Redesigning a nanobody loop by loop against an IS5 family transposase

The target is a bacterial transposase of the IS5 family, possibly just one domain of it. Transposases are the enzymes that move mobile DNA elements around genomes.

Target sequence: SVSKRAKSVNVSFKTFTRGEIAHLVIDSTGLKVFGEGEWKVKKHGKERRRIWRKLHLAVDSKTHEIIRADLSLNNVTDSEAFPGLIRQTHRKIRAASADGAYDTRLCHDELRRKKISALIPPRKGAGYWPGEYADRNRAVANQRMTG

The binder is a nanobody, a single antibody domain that usually grips its target through three loops, CDR1, CDR2 and CDR3.

Starting design: QVQLVESGGGLVQPGGSLRLSCAASGSDFIFIMSGWYRQAPGKQRELVAHIESNGSTNYADSVKGRFTISRDNAKNTVYLQMNSLKPEDTAVYYCNELHIAGRLRPGLRPEIYESWGQGTQVTVSS

Predicted complex (target, then binder):
């Protein structure tokens, strides 16, 4: 039998693999990690010794399957964690979406290298980038025209 | 639900070694973090070591250099290699794991689940 993995298809064989991910959603969320502080909350009343972490997610938007989940310290930016989420699937991805925190050259470069369509809104006030960012710059222009 | 089963405990002489295993079973869950905790008689439970899905590890000061946590993702098993054991390492050792559901309900944040094993006794004495 095969258990579900943090990395899809890590060492398992599936009798029917979809092959292609039409739309991957990338996001992150805060997570408090319990450690040696857990018992102190009850004994000392209110003090907790939890350490914040970020949980970075890649999710198939059609099936809602979590394709990858990575934990990081809070000082790892969303953009810094992004390439690892993309690289660790061996399935073809047609498009990826994420919020404006991922509107960085690093994220767009990774998506372009993998031939994945980037659906990342530019942040308000975003400028144009010289180089191979025509699709991203079109999104900036469209954002300025529509408001 | 994810079930955790510890093994590898036992009686060992000071200076000896043991390898604890914590096998996770279940479906539709994604591993986030695993840890080993221990509780000696009359003492409070304490963190021994943890390992995160990205491979990062952390150790209690009392075991640094002697214990090593590792994970075999193919087997969904976390190990604690315990070397240079001392009588003060005597305790029941528990594994703990954090998981998220393998599927995200629409419009909701990931649900995080915590599981504990039943414990395995480690006794270090002459």
């Amino acid at each position: 039998s095969v258990s579900k993995r943090a990395k899809s298809v890590n060492v398992s064989f599936k009798t029917f693999t979809r092959g292609e991910i039409a739309h991957l959603v990338i996001d992150s969320t805060g997570l408090k990690v319990f450690g040696e502080g857990e018992w102190k909350v009850k004994k000392h009343g209110k003090e907790r010794r939890r350490i914040w972490r970020k949980l970075h997610l890649a999710v198939d938007s059609k099936t809602h399957e979590i394709i990858r989940a990575d934990l990081s310290l809070n000082n790892v930016t969303d953009s810094e964690a992004f390439p690892g989420l993309i690289r660790q699937t061996h399935r073809k991805i047609r498009a990826a979406s994420a919020d404006g925190a991922y509107d960085t050259r690093l994220c767009h470069d990774e998506l372009r290298r993998k031939k994945i369509s980037a659906l990342i809104p530019p942040r308000k006030g975003a400028g144009y980038w010289p180089g191979e960012y025509a699709d991203r710059n079109r999104a900036v222009a469209n954002q300025r025209m529509t408001g | 639900q994810v079930q955790l089963v510890e093994s590898g405990g036992g009686l060992v002489q000071p200076g000896g070694s043991l390898r604890l295993s914590c096998a996770a079973s279940g479906s539709d869950f994604i591993f986030i973090m695993s840890g080993w905790y221990r509780q000696a008689p009359g003492k409070q439970r304490e963190l021994v070591a943890h390992i995160e899905s990205n491979g990062s590890t952390n150790y209690a000061d009392s075991v640094k250099g002697r214990f090593t946590i590792s994970r075999d993702n193919a087997k969904n098993t976390v190990y604690l290699q315990m070397n240079s054991l001392k009588p003060e390492d005597t305790a029941v050792y528990y594994c703990n794991e954090l998981h998220i559901a393998g599927r995200l309900r629409p419009g909701l944040r990931p649900e995080i689940y915590e599981s504990w094993g039943q414990g395995t006794q480690v006794t270090v004495s002459s």

Every structure and every outcome described here is computed, not measured in a laboratory. Residues are counted straight along each chain, so the nanobody's numbers will not match standard antibody schemes.

In the modelled pose, the starting design lies across a group of target strands rich in greasy side chains. From CDR1, the binder's I30 touches I66 of the target, I32 reaches L55 and L71, and M33 rests on V33 and L71. In CDR2, E52 forms a salt bridge with the target's R53, while the side chains of S53 and N54 hydrogen-bond to the backbone of L71. CDR3 supplies the longest stretch of contact: I100 meets L55 and I66, G102 and L104 pair backbone to backbone with I66 and H64, P106 sits against H64, and I112 covers L31. This design is the first running best, and each candidate is judged against whichever design holds that place at the time.

Start in CDR1, with I30F. Is it predicted to improve, impair or maintain binding? The prediction is an improvement, so F30 is carried forward. The original isoleucine touches only I66 on the target. The phenylalanine still does, and also reaches R68 and A69. Nearby, the backbone of the binder's S53 gains a hydrogen bond to R68. A larger side chain covering more of the target is a reasonable explanation.

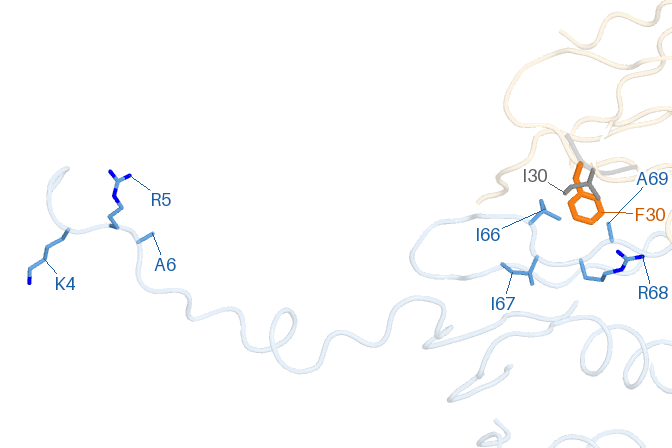
Close-up of I30F, with the old side chain in gray, the new one in orange and the target's K4, R5, A6, I66, I67, R68 and A69 in blue. These views use one predicted model apiece and draw its polar contacts as dashes; the text counts only contacts that most of the models share.

Next come three substitutions at once, S53Y/N54V in CDR2 and A101L in CDR3. Does this variant hold on to the target more tightly? Seemingly not; its predicted grip loosens, and the running best stays. S53 had been hydrogen-bonding to R68 through its backbone and to the backbone of A69 through its side chain. Y53 lies against F13 and A69 instead, and the whole pose shifts. V54 and L101 make only slight contact, much like the residues they replace. The lost hydrogen bonds may matter, but the three changes can't be separated.

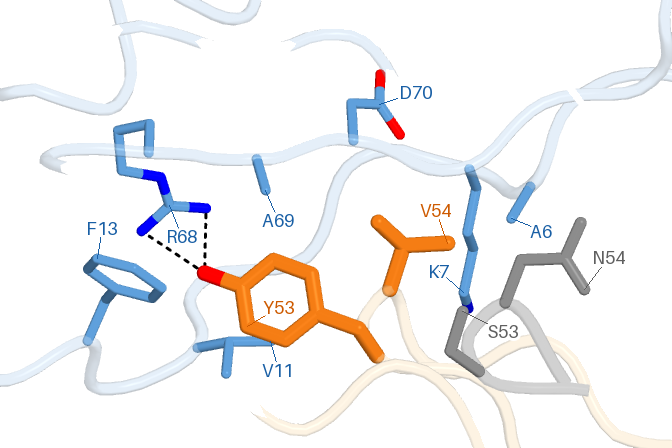
Close-up of S53Y and N54V, with the target's A6, K7, V11, F13, R68, A69 and D70.

Can D28F, a CDR1 substitution, out-bind the running best? No, it is predicted to fall far short, and D28 stays. The aspartate has no steady partner on the target, whereas F28 finds one in F16. On paper that is a gain, an aromatic ring meeting another. But the binder shifts, and S53 loses its hydrogen bonds to R68 and A69. The new contact probably costs more than it brings, by disturbing CDR2.

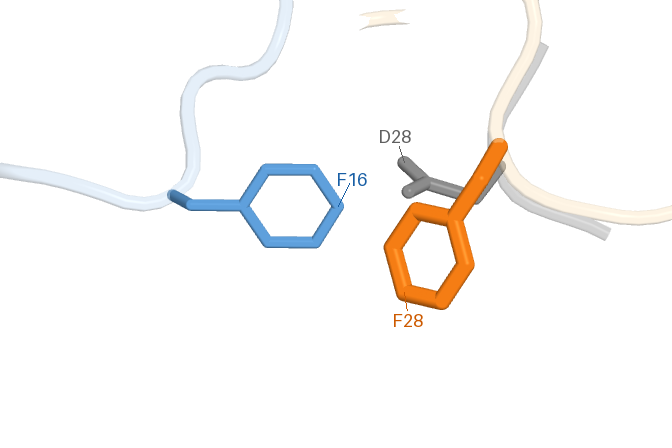
Close-up of D28F beside the target's F16, with the old binder laid onto the new pose.

Back at position 53, S53D swaps a small polar side chain for a charged one. It is predicted to impair binding, and by a wide margin, so S53 is kept. The serine's two hydrogen bonds, to R68 and to the backbone of A69, have no reliable replacement, because the model never settles on a trustworthy pose for the variant. One plausible reason is charge: the target's own acid, D70, lies close by, and two negative charges repel.

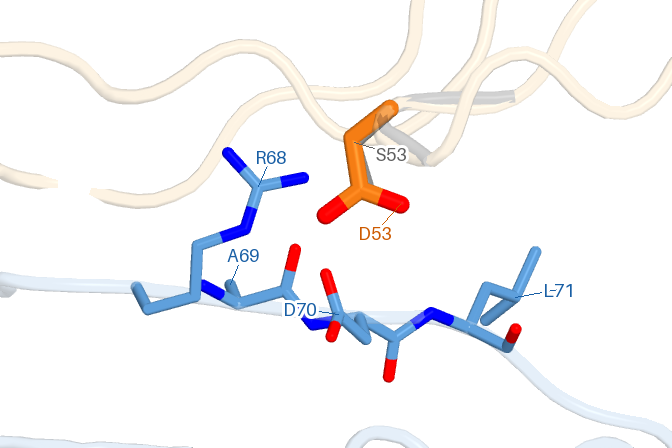
Close-up of S53D, with the variant laid onto the earlier design's pose near the target's R68, A69, D70 and L71.

What if position 53 turns greasy instead? S53L arrives with two CDR3 changes, R105S/I112V. Does this variant hold on more tightly? Seemingly yes, by the prediction, and all three substitutions move into the running best. L53 gives up the serine's hydrogen bonds but lies against F13, A69, D70 and L71. Beside it, the side chain of N54 picks up a hydrogen bond to the backbone of L71. In CDR3, S105 largely loses the arginine's contact with H64, while V112 still covers L31. The greasy contact made by L53 is a likely contributor, though no variant here tests it alone.

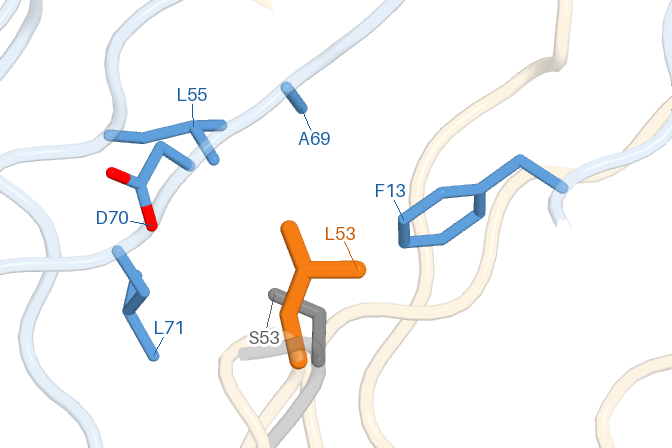
Close-up of S53L, with the old binder laid onto the new pose and the target's F13, L55, A69, D70 and L71.

Can I32F, in the middle of CDR1, out-bind the running best? No, it is expected to fall short, and I32 remains. The isoleucine sits on L55 and L71. The phenylalanine keeps L71, trades L55 for L31 and V33, and comes with a shifted pose. In CDR2, E52 no longer touches L71, and N54 loses its hydrogen bond there. The bulkier ring may simply not fit this spot without pushing its neighbours out of place.

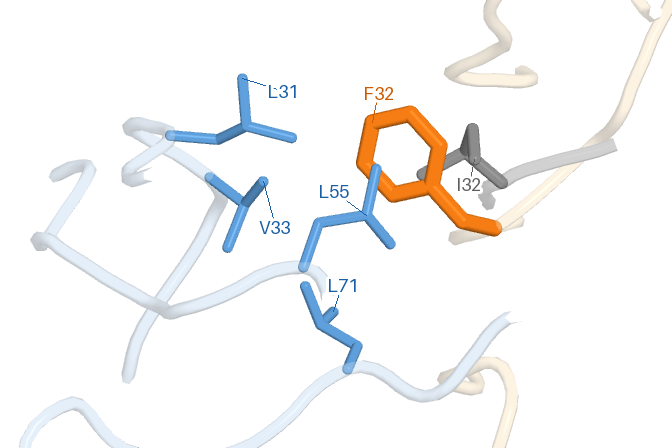
Close-up of I32F, with the target's L31, V33, L55 and L71.

F30I puts the original CDR1 residue back. Is that predicted to improve, impair or maintain binding? The prediction is again an improvement, and I30 returns to the running best. The contacts don't explain why. F30 had been touching F13, I66 and A69, while I30 touches only F13, and I100 in CDR3 also lets go of I66. What has changed since phenylalanine was favoured here is the rest of the binder, including L53 in CDR2. The best residue at one position can depend on the others around it.

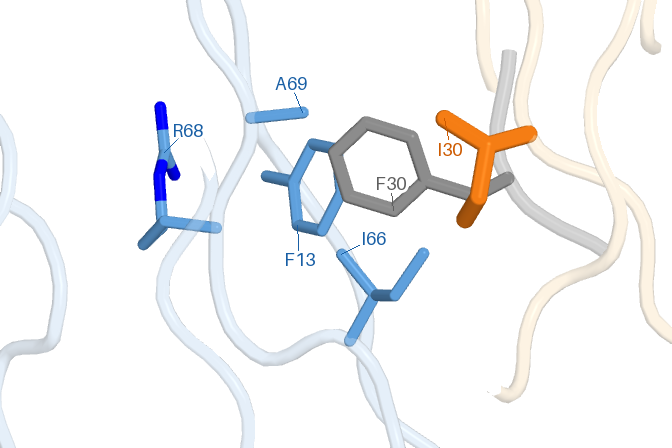
Close-up of F30I, with the target's F13, I66, R68 and A69.

Three CDR3 substitutions come together in A101P/L104V/S105R. Is the predicted hold tighter? Seemingly so, and all three are carried forward. P101 barely meets I66, just as the alanine did. V104 keeps its backbone pairing with H64 and its contact with I66, and adds V59. R105 restores the contact with H64 that serine had mostly given up. Away from the loop's tip, the framework residue Y37 now hydrogen-bonds to the target's R48. The added contacts fit the result, but the credit belongs to the group.

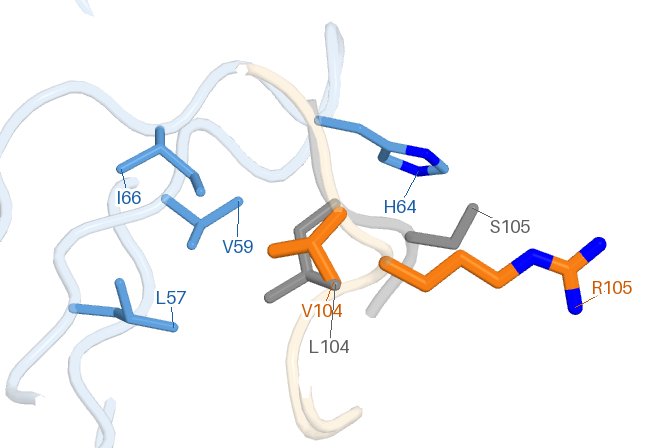
Close-up of L104V and S105R, with the target's L57, V59, H64 and I66.

Can S56N, in CDR2, out-bind the running best? No, it is predicted to tie, and S56 stays. Neither the serine nor the asparagine has a steady contact with the target. Some contacts elsewhere do drop out, including the hydrogen bonds from Y37 and N96 to R48, yet the prediction hardly moves. A side chain that touches nothing, replaced by another polar one, would be expected to matter little.

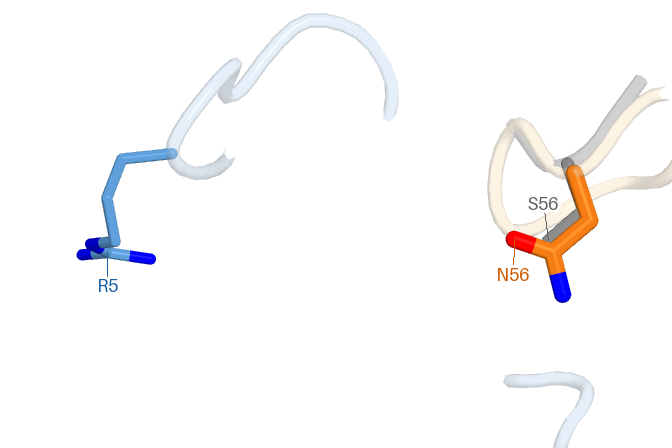
Close-up of S56N, with the target's R5.

The next candidate, I30V/H50R/R103K, changes one residue in each CDR. It is predicted to maintain binding, so none of the three is adopted. V30 still touches F13 and adds I66, and K103 meets H64 and E65 just as the arginine did. The odd one out is R50, which gives up the histidine's contact with F34 and lands near R53, a like charge. Any cost from that may be offset elsewhere, but the combined result can't say.

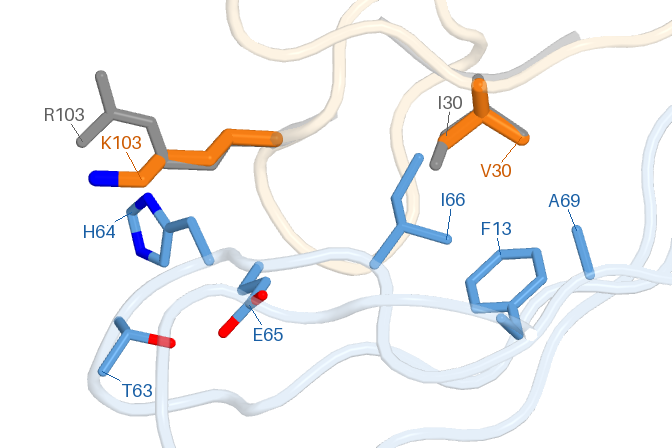
Close-up of I30V and R103K, with the target's F13, T63, H64, E65, I66 and A69.

N58G strips a CDR2 side chain down to nothing. Does the variant grip more tightly? Seemingly not; its predicted grip stays similar, and N58 is kept. The asparagine's contact with E36 disappears, as do Y37's contacts with R48. In exchange, L47 reaches F34 and E52 lies closer against R53. The contact with E36 seems to carry little weight.

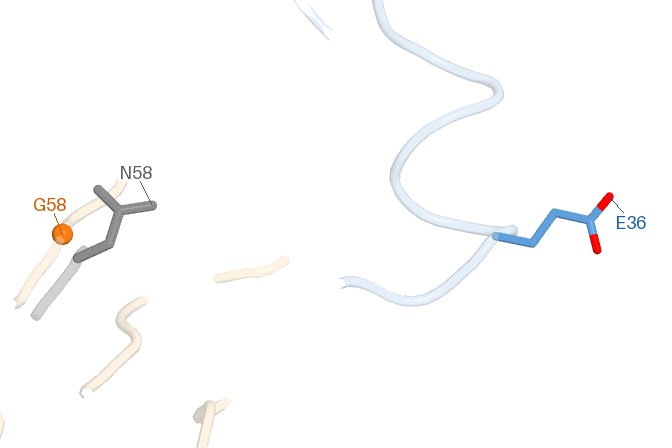
Close-up of N58G, with the target's E36.

Can L53F out-bind the running best by putting a ring where the CDR2 leucine sits? No, it falls far short in the prediction, and L53 stays. This is a surprise if you only count neighbours: F53 keeps A69, D70 and L71 and even adds V9. I32 loses L31 and Y37 loses R48, but the same losses accompany candidates that tie. The listed contacts don't account for so large a drop. They do show that touching more residues is not the same as fitting better.

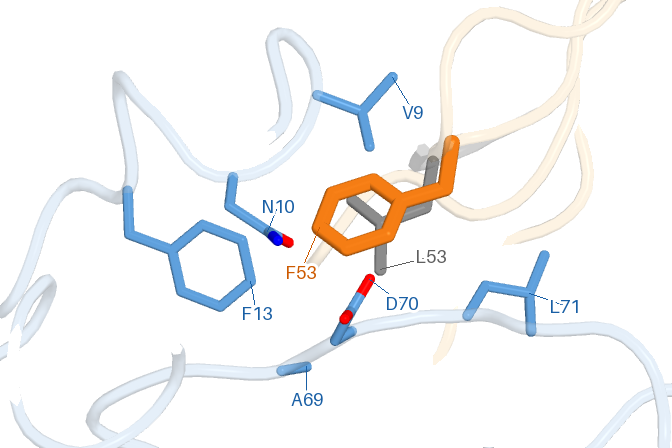
Close-up of L53F, with the target's V9, N10, F13, A69, D70 and L71.

D28I returns to the CDR1 position where phenylalanine was tried earlier. Improve, impair or maintain? It is predicted to maintain binding, and D28 stays. In the current pose the aspartate already rests against F16, and the isoleucine does the same. Swapping a charge for a greasy side chain with little effect suggests that this edge of the interface isn't demanding about polarity.

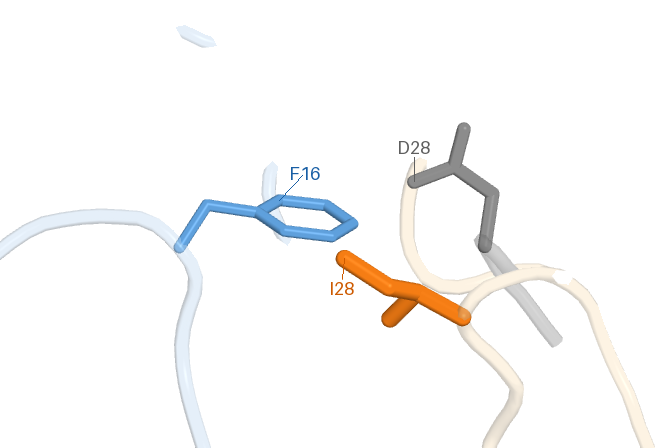
Close-up of D28I, with the target's F16.

Two positions along, I30D swaps a greasy side chain for a charged one. Does the variant hold on more tightly? Seemingly not; its predicted grip loosens, and I30 stays. D30 still lies against F13, but the pose shifts, and both I32 and E52 lose L71. E114 gains a salt bridge with the target's R50, without rescuing the result. A charged group is a poor match for the greasy ring of F13, which is probably part of the problem.

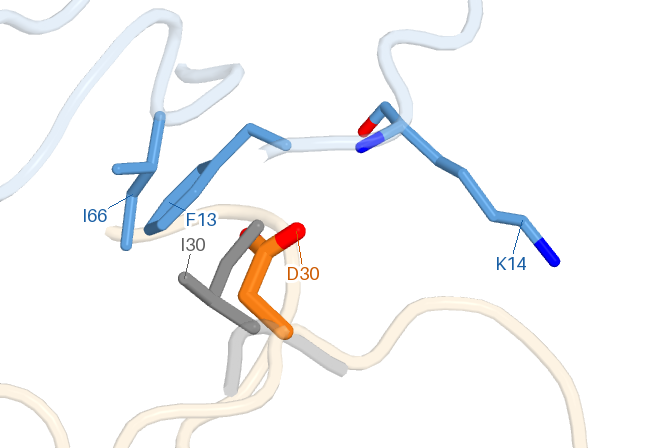
Close-up of I30D, with the target's F13, K14 and I66.

Can M33L, a swap of one greasy CDR1 side chain for another, out-bind the running best? No, it is predicted to fall short, and M33 is retained. The methionine rests on V33 and F34, while the leucine only grazes L71. The pose shifts too, and I32, L53 and N54 all lose their contact with L71. Since both residues are hydrophobic, shape is the likelier issue: leucine is branched and reaches less far than methionine.

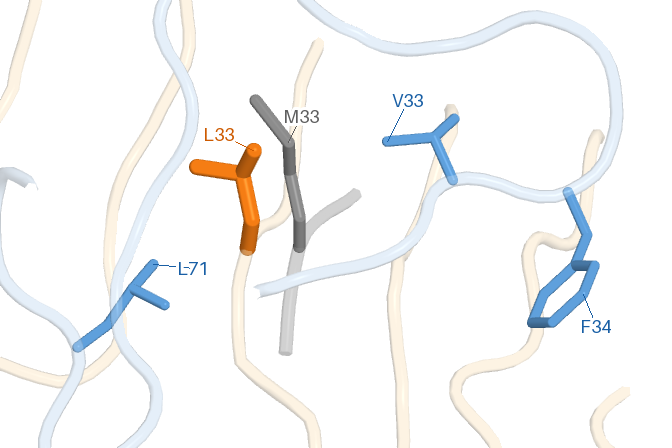
Close-up of M33L, with the target's V33, F34 and L71.

D28N/G102P/R105K combines one CDR1 change with two in CDR3. It is predicted to maintain binding, so the running best is unchanged. N28 still touches F16, and K105 still touches H64 with its positive charge intact. P102 keeps the backbone hydrogen bond with I66 and adds contact with F16. With the main contacts preserved, a tie is unsurprising, although opposing effects could be hidden inside the group.

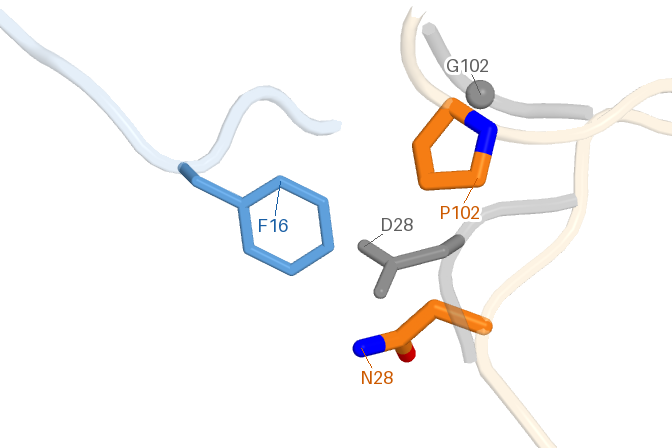
Close-up of D28N and G102P, with the target's F16.

In CDR3, P106Q replaces a compact, mostly nonpolar residue with a longer polar one. Is the grip tighter? Seemingly not; it is predicted to loosen, and P106 stays. The proline sits against V25, V59, S61 and H64, while the glutamine has no steady contact at all. R109 also loses its hydrogen bond to the backbone of G30. Losing the proline's partly greasy contact patch is the simplest explanation.

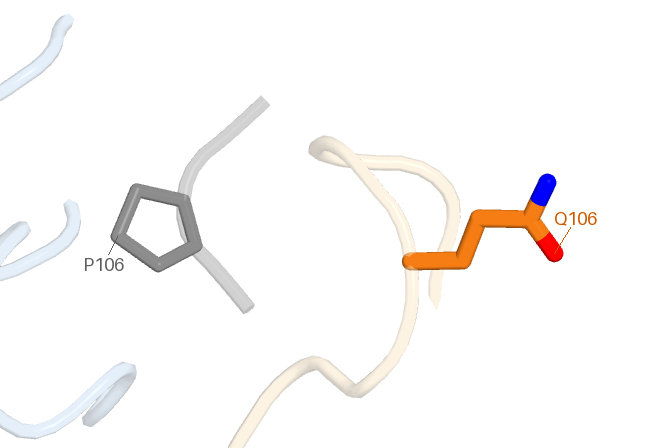
Close-up of P106Q, with the old binder laid onto the new pose and no target residue close enough to be drawn.

That leaves the A101P/L104V/S105R candidate as the overall best, predicted to be far better than the starting design. Because positions 30 and 105 both returned to their original residues, it differs from the start by only four substitutions: S53L, A101P, L104V and I112V.

Final design: QVQLVESGGGLVQPGGSLRLSCAASGSDFIFIMSGWYRQAPGKQRELVAHIELNGSTNYADSVKGRFTISRDNAKNTVYLQMNSLKPEDTAVYYCNELHIPGRVRPGLRPEVYESWGQGTQVTVSS

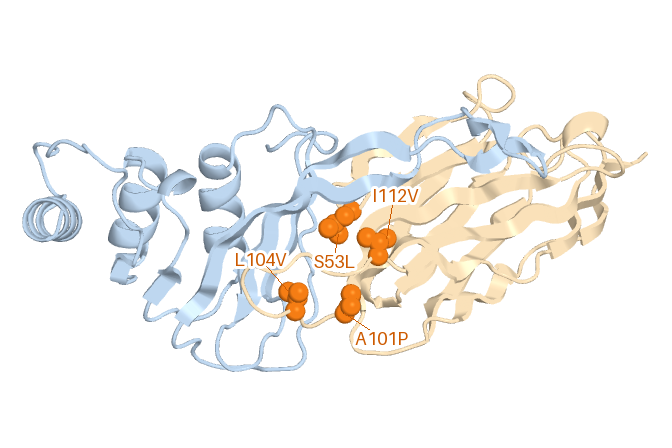
The whole final complex, with the target in pale blue, the binder in pale orange and the side chains that differ from the start as orange spheres.

So what does this target want from a binder? The predictions favor greasy side chains of the right shape over its strands. At position 53, leucine suits the A69, D70 and L71 patch. Phenylalanine is far worse there, tyrosine came in a losing group, and aspartate, tried in place of the earlier serine, is far worse too. Isoleucine at 32 and methionine at 33 cover L31, L71, V33 and F34, and the one alternative tried at each is predicted to be weaker.

Position 30, beside F13, favors a greasy residue and not an acid. Isoleucine is the current choice, valine ties as part of a group, and phenylalanine helped only in an earlier version of the binder. In CDR3, P106 is worth keeping for its contact with V25, V59, S61 and H64. Valine at 104 suits V59 and I66, though its benefit was only seen alongside other changes. At 105, arginine or lysine can sit against H64, but serine also appeared in a winning group, so a positive charge there isn't clearly required.

Other positions look more forgiving. Changes at 56 and 58 make little predicted difference, and 28 accepts isoleucine, with asparagine tying in a group, but phenylalanine was far worse in an earlier background. The salt bridge from E52 to R53 makes sense as a pairing of opposite charges, but no candidate tests it directly.

What the predictions warn against is an acid at 30 or 53 and an aromatic ring at 32 or 53. A new contact is also a poor bargain if it costs the binder its established ones, as D28F suggests. A shifted pose alone is not a bad sign, since the group containing S53L shifted and still came out ahead.